# Designing a minibinder against an acyl-CoA thioester hydrolase

The target was an acyl-CoA thioester hydrolase from Alphaproteobacteria.

Target sequence: MTAAKTVADFDPADPANFAFWTEERLRYADLDPLSHVNNNAIGEFLENGRVGLFRASGGDGGADGNVWWVVRRLEIDFAREILFPGIVRTGTRVAKLGTTSCTIRQGVFVDGECRVTSTTIGVCFDPVGRKSVPIPLEIRGLLASHQP

Starting binder sequence: EVRLDGRYRLRAELRGDDPGVTVKVLELRDRALVFLEDARGNVLDAITRIRASETAEIPLPGRPPATVDVELSPL

The two are predicted to dock like this:
Amino acid sequence: MTAAKTVADFDPADPANFAFWTEERLRYADLDPLSHVNNNAIGEFLENGRVGLFRASGGDGGADGNVWWVVRRLEIDFAREILFPGIVRTGTRVAKLGTTSCTIRQGVFVDGECRVTSTTIGVCFDPVGRKSVPIPLEIRGLLASHQP
Amino acid sequence: EVRLDGRYRLRAELRGDDPGVTVKVLELRDRALVFLEDARGNVLDAITRIRASETAEIPLPGRPPATVDVELSPL
């Protein structure tokens, strides 16, 4: 059995630590009444980054017909507000691969400045058997290419 | 009680090995709402009023409740 890789020590607030990026133009619908981007929209930017990473790794954003990803743990640091208008860039990188789990760290950036960081633990899940399953070898290899 | 009108950390974690549900967090103003979805993305049930660190039980029809630990802390 392939041993779980330990969590790589990188700062998700540093844009130089990311190679995989998703970009989103801010919409008026993303704003709270004070013209700040609401935290629900930020959650969606983070999710889109993870979906994008999994799609780039040969998955279908957590659904590839036989394997799903469920979030077991979500941690978000809302460190600085995001203002309208602008473009948000979300960096996404694999920090750790366990047998059934994947730890993802992300940073949300505006003009190169970090506004939000997050850590997510996803678990590879078989919806038919209703249980956690080992990450398929093909997907594991592609996810490992996004580790430090 | 943690103030959410500034810089803060939101953490949510599902206890145990309850496959078929995923944690999704929606933050509105000074509250955090935790959603549980099945593996297909259907919202099962999840409305909590979480103002600080607490453990919440979220009812799931026909199944034992899901237990979620939630922490809100300033940065």

All structures and binding outcomes here were computed by a model, and none was measured.

Round 1. For the binder substitution D18P, predicted binding stayed about level with the baseline, the starting design. Neither residue at this loop position made steady contact with the target. Nearby, binder G16 lost its backbone hydrogen bond to target R72, and binder P19 left target F125 and K131, suggesting that these contacts were dispensable. The substitution was not kept.

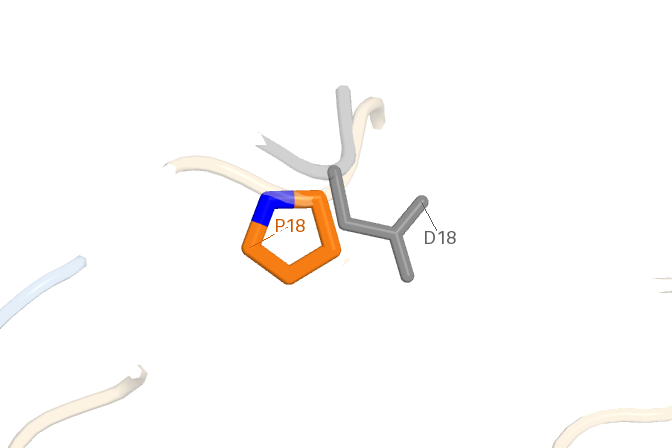
D18P, with the old side chain gray and the new one orange; target residues, otherwise blue, were too distant to draw. Each close-up shows one of several predicted models, with close polar atoms joined by dashes; the discussion ignores those that don't recur across predictions.

Round 2. Had R9W been adopted, the target would have been held far more weakly, according to the model. On the binder's first strand, R9 had formed salt bridges with target E75 and D77. With tryptophan, no reliable binding arrangement emerged, probably because a bulky, neutral ring could not replace a positive charge beside two acidic side chains.

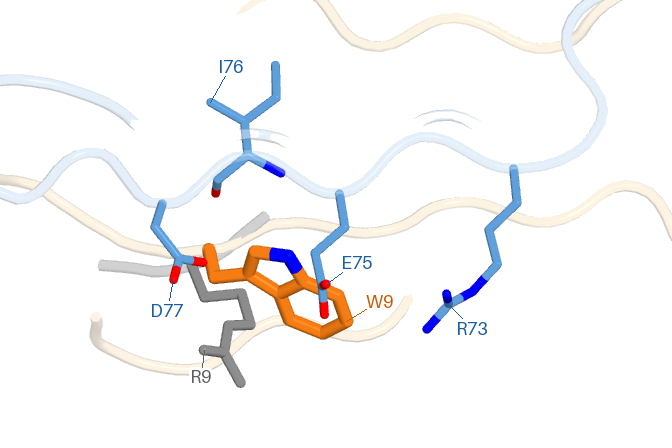
R9W overlaid on the baseline pose, beside target R73, E75, I76 and D77.

Round 3. For the L10A, G16E and P19W variant, binding was expected to be much weaker than the baseline's. Binder L10 had paired its backbone with target I76, while the two loop residues had reached target R72, F125 and K131. The variant could not be placed with confidence, leaving the responsible substitution unknown, and it was dropped.

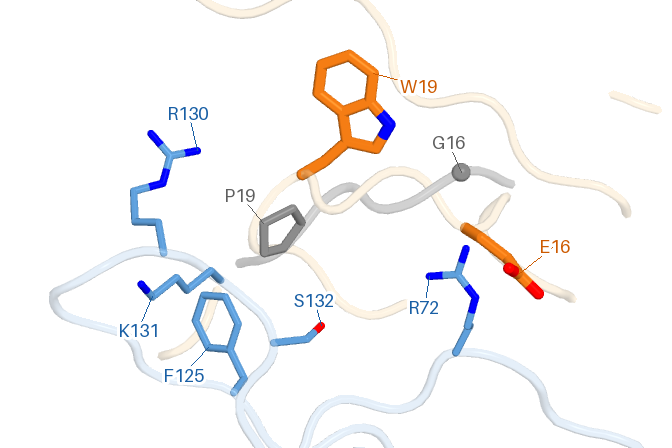
P19W and G16E overlaid on the baseline pose, near target R72, F125 and K131.

Round 4. Introduced into this binder, E27I was a large improvement for predicted binding. The second-strand glutamate had rested against target N39 and hydrogen-bonded to it. Isoleucine still touched that residue, reached target F78, and made a backbone hydrogen bond to target N40. A nonpolar side chain probably suited the aromatic neighbor better than a charge, which is costly to remove from water. This variant became the baseline.

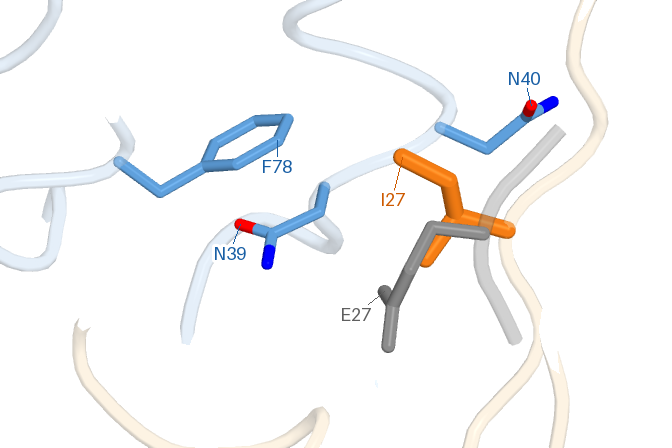
E27I with target N39, N40 and F78.

Round 5. With G16S, I27Q and A39P, computed binding deteriorated relative to the baseline. Serine preserved the backbone bond to target R72, and proline extended a loop contact from target W68 to V70 and F125. Glutamine, however, lost the contacts with target F78 and N40. Restoring polarity there may have outweighed the gains, though this was not tested alone. The baseline stood.

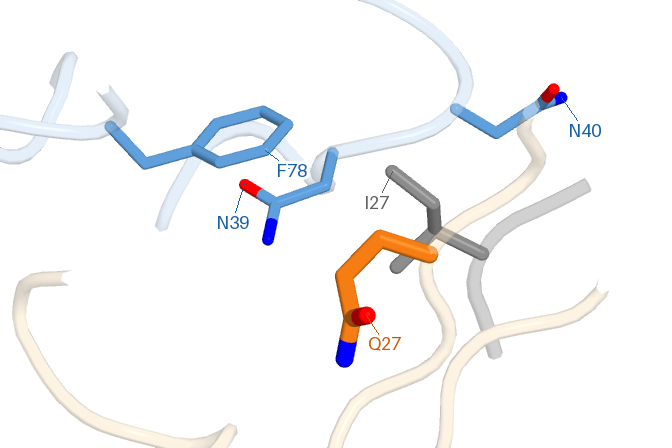
I27Q with target N39, N40 and F78.

Round 6. Had E13D, G20D and V23Y been adopted, the predicted hold on the target would have been far weaker. Binder D13 kept a salt bridge to target R73, and binder D20 gained one to target R130. Tyrosine hydrogen-bonded to the backbone of target L74, but backbone pairing with target V71 disappeared, as did the salt bridges from binder R9 and R11 to target E75. Disturbed strand pairing was a plausible cause.

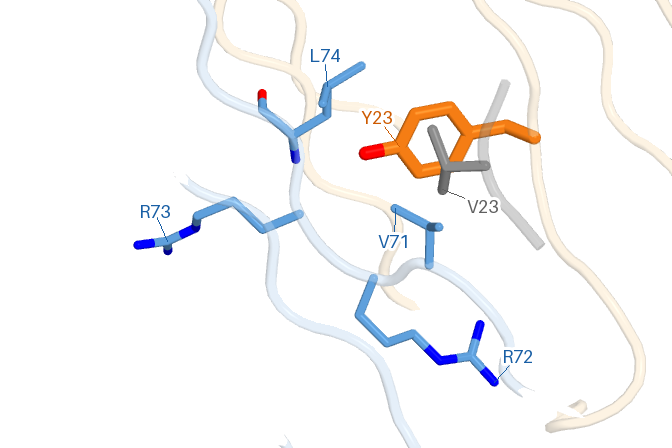
V23Y with target V71, R72, R73 and L74.

Round 7. The Y8F, R9K and L10P variant was expected to bind much more weakly than the baseline. It had no dependable modelled complex and was discarded. Phenylalanine lacked the tyrosine hydroxyl for bonding to target N39, while lysine conserved the charge facing target E75 and D77. Proline was a natural suspect: lacking an amide hydrogen, it could have broken the backbone pairing with target I76.

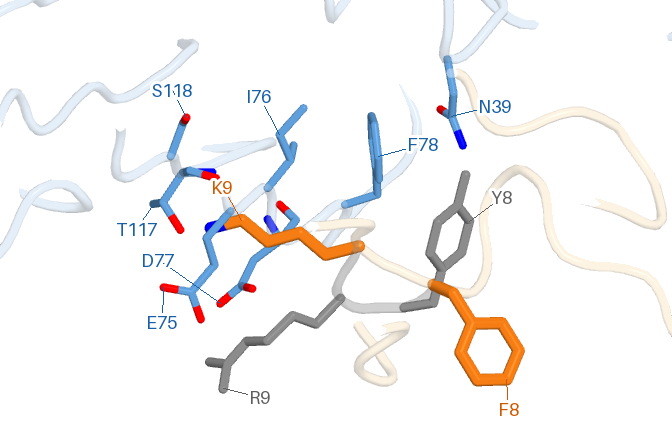
Y8F and R9K overlaid on the baseline pose, near target N39, E75, D77 and F78.

Round 8. Introduced together, Y8V, R11D and L26T were a severe setback for predicted binding. Binder Y8 had contacted target N39 and F78, binder R11 had formed a salt bridge with target E75, and binder L26 had leaned on target N40. Aspartate might have repelled target E75, but the model settled on no convincing arrangement in which to check this. None was retained.

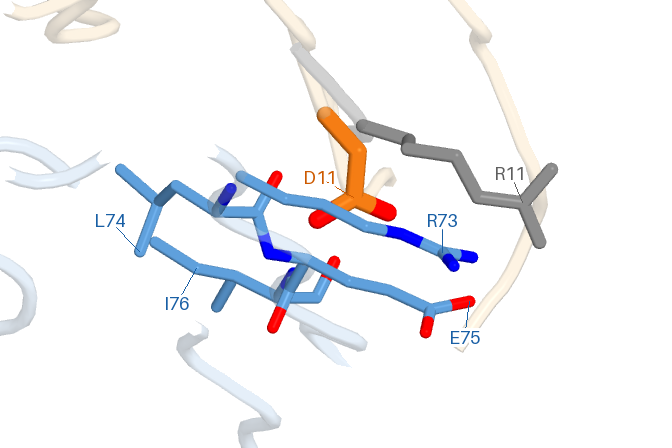
R11D overlaid on the baseline pose, beside target R73, L74, E75 and I76.

Round 9. With R15W, K24N and L75M, modelled binding deteriorated sharply against the baseline. Binder R15 and K24 had only grazed target R72 and E47, respectively, while the binder's terminal L75 had lain against target D77 and A79. These modest contacts did not explain so large a loss, and the variant's placement was uncertain. It was set aside.

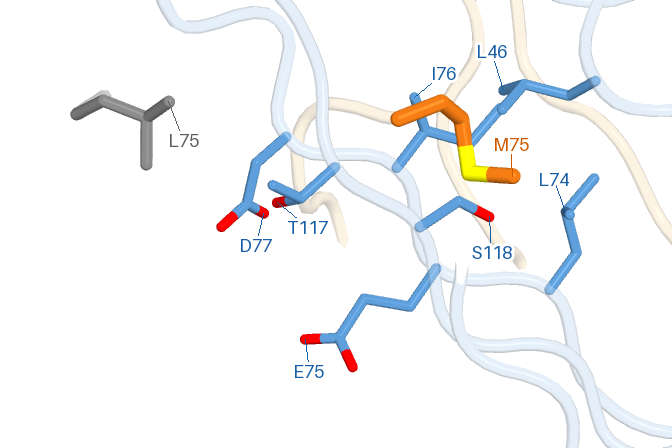
L75M overlaid on the baseline pose, near target L74, E75, I76 and D77.

Round 10. Had Y8L, V21Y and I27A been adopted, the target would have been held more weakly in the model. Leucine preserved packing and backbone pairing with target F78 but lost the hydrogen bond to target N39. The new tyrosine, like the valine, merely brushed target V70 and V71. Alanine still touched target N39 and F78 but lost the backbone bond to target N40. Either missing bond could have contributed.

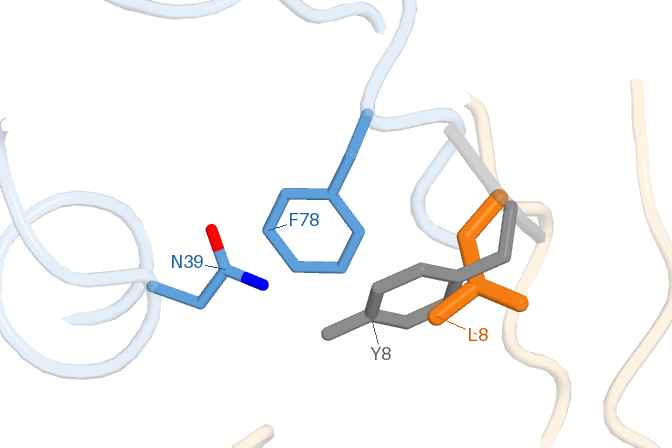
Y8L with target N39 and F78.

Round 11. For the R15P, L26A and I27V variant, expected binding was weaker than the baseline's. Proline gained a backbone hydrogen bond to target R72, and valine stayed against target N39 and F78. However, alanine scarcely reached target N40, and valine lacked isoleucine's backbone bond to it. A looser fit around that asparagine may have mattered. The baseline was unchanged.

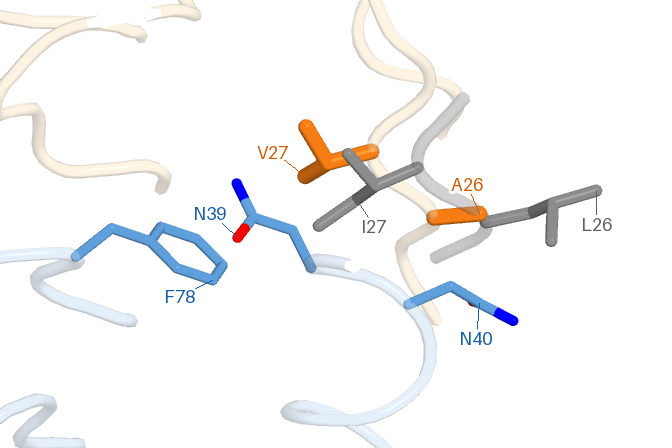
I27V and L26A with target N39, N40 and F78.

Round 12. Introduced into this binder, D18P, L28A and I58R were an improvement for computed binding. Proline gave up the hydrogen bond and packing that binder D18 now made with target S132. Binder positions 28, in a loop, and 58, on the fifth strand, had no lasting target contact before or after. Elsewhere, binder A39 regained target F125, while binder R11 and G16 lost their bonds to target E75 and R72, respectively. The contacts did not clearly explain the gain, and all three substitutions entered the baseline.

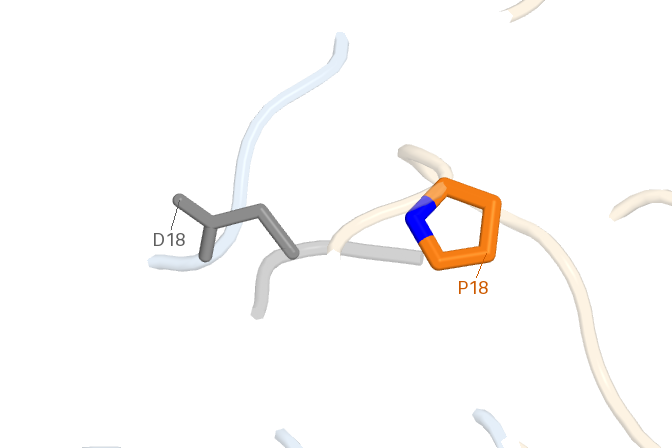
D18P with the earlier binder overlaid on the variant's pose, and no target residue near enough to draw.

Round 13. With G20P, A32F and L75A, predicted binding fell far below the baseline. Proline settled against target F125, and the binder's third-strand position 32 remained without steady target contact. Alanine lost the terminal leucine's packing against target D77 and A79. That loss, or strain from fitting phenylalanine into the binder's fold, could have been responsible. The variant was dropped.

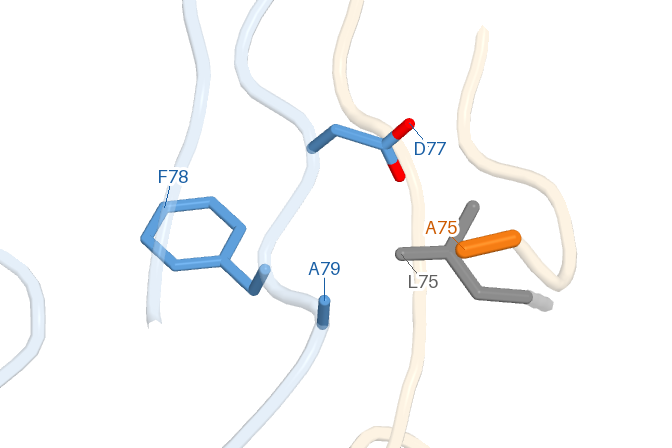
L75A with target D77, F78 and A79.

Round 14. Had L4S, E13F and A39K been adopted, the computed hold on the target would have been much weaker. Serine lost a backbone hydrogen bond to target N39, and binder I27 lost its own to target N40. Phenylalanine touched target R72 as well as R73, while lysine kept target W68 but traded target F125 for V70 and a bond to the backbone of target W69. The new contacts apparently did not compensate.

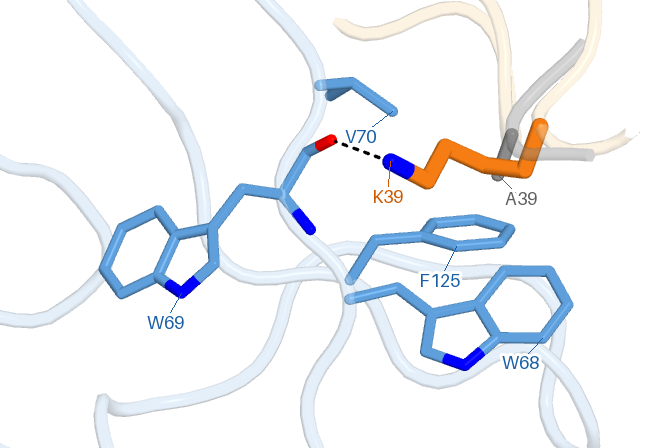
A39K with target W68, W69, V70 and F125.

Round 15. The Y8I, A12T and L26A variant was expected to bind far more weakly than the baseline. Binder Y8 and A12 had paired with the backbones of target F78 and L74, whereas binder L26 had only skimmed target N40. Isoleucine could not supply tyrosine's hydrogen bond to target N39, but without a trustworthy complex this explanation remained tentative. The baseline stood.

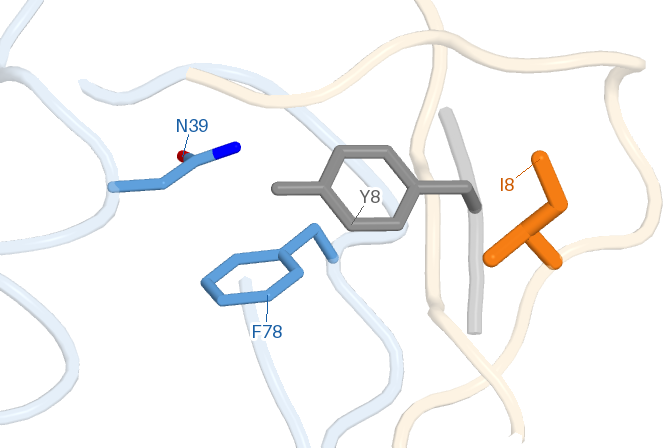
Y8I overlaid on the baseline pose, beside target N39 and F78.

Round 16. Introduced together, G16D, A28L and S73T were an improvement for predicted binding. These binder positions, two in loops and one on the sixth strand, made no persistent target contact before or after. Binder R7 lost a hydrogen bond to the backbone of target A79, and binder K24 lost a salt bridge to target E47, so the contacts left the gain unexplained. The variant became the baseline, restoring the binder's original L28.

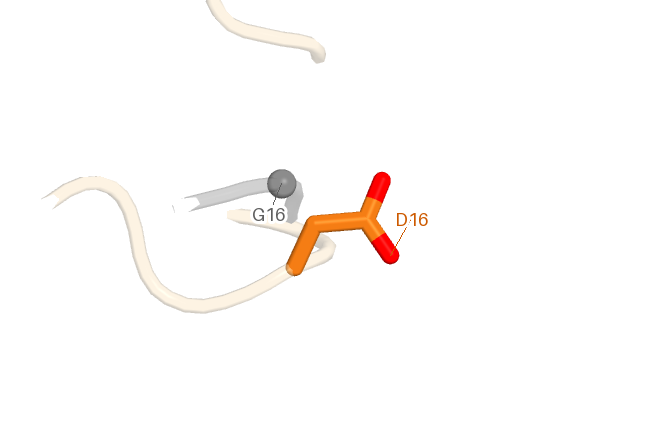
G16D, with no target residue close enough to draw.

The round 16 design was the best overall, carrying G16D, D18P, E27I, I58R and S73T. It was predicted to bind far better than the starting design, with a confidently modelled interface.

Final binder sequence: EVRLDGRYRLRAELRDDPPGVTVKVLILRDRALVFLEDARGNVLDAITRIRASETAERPLPGRPPATVDVELTPL

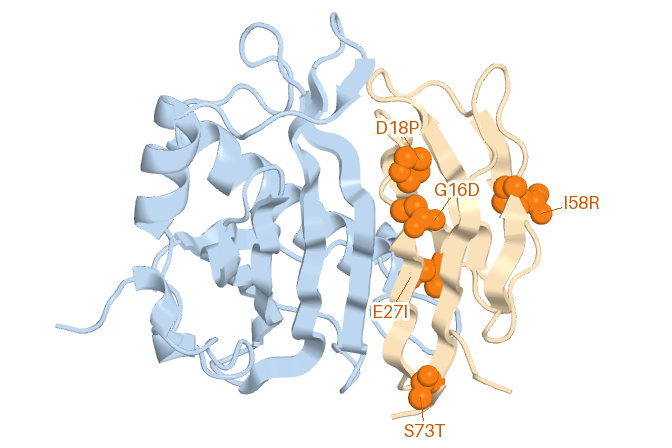
The whole final complex, with the target pale blue, the binder pale orange, and side chains that differ from the start as orange spheres.

The predictions favored a binder that paired its strands with the target's backbone. Binder Y8, L10, A12 and L14 paired with target F78, I76, L74 and R72, respectively, and binder V23 paired with target V71. The favored binder side chains were tyrosine at 8, hydrogen-bonding to target N39 and touching target F78; arginine at 9, matching the acidic target E75 and D77; and nonpolar isoleucine at 27, against target N39, N40 and F78. Of these, only positions 9 and 27 were tested alone. Further packing came from binder A39 against target W68 and F125, and binder L75 against target D77 and A79.

The predictions disfavored tryptophan at binder position 9 and glutamate at 27. Less certainly, because the substitutions came in groups, they disfavored replacing binder Y8 or L75, proline at 10, a negative charge at 11, a bulky ring at 23, and glutamine or smaller side chains at 27. Extra contacts from the binder's loops were no reliable route to stronger predicted binding.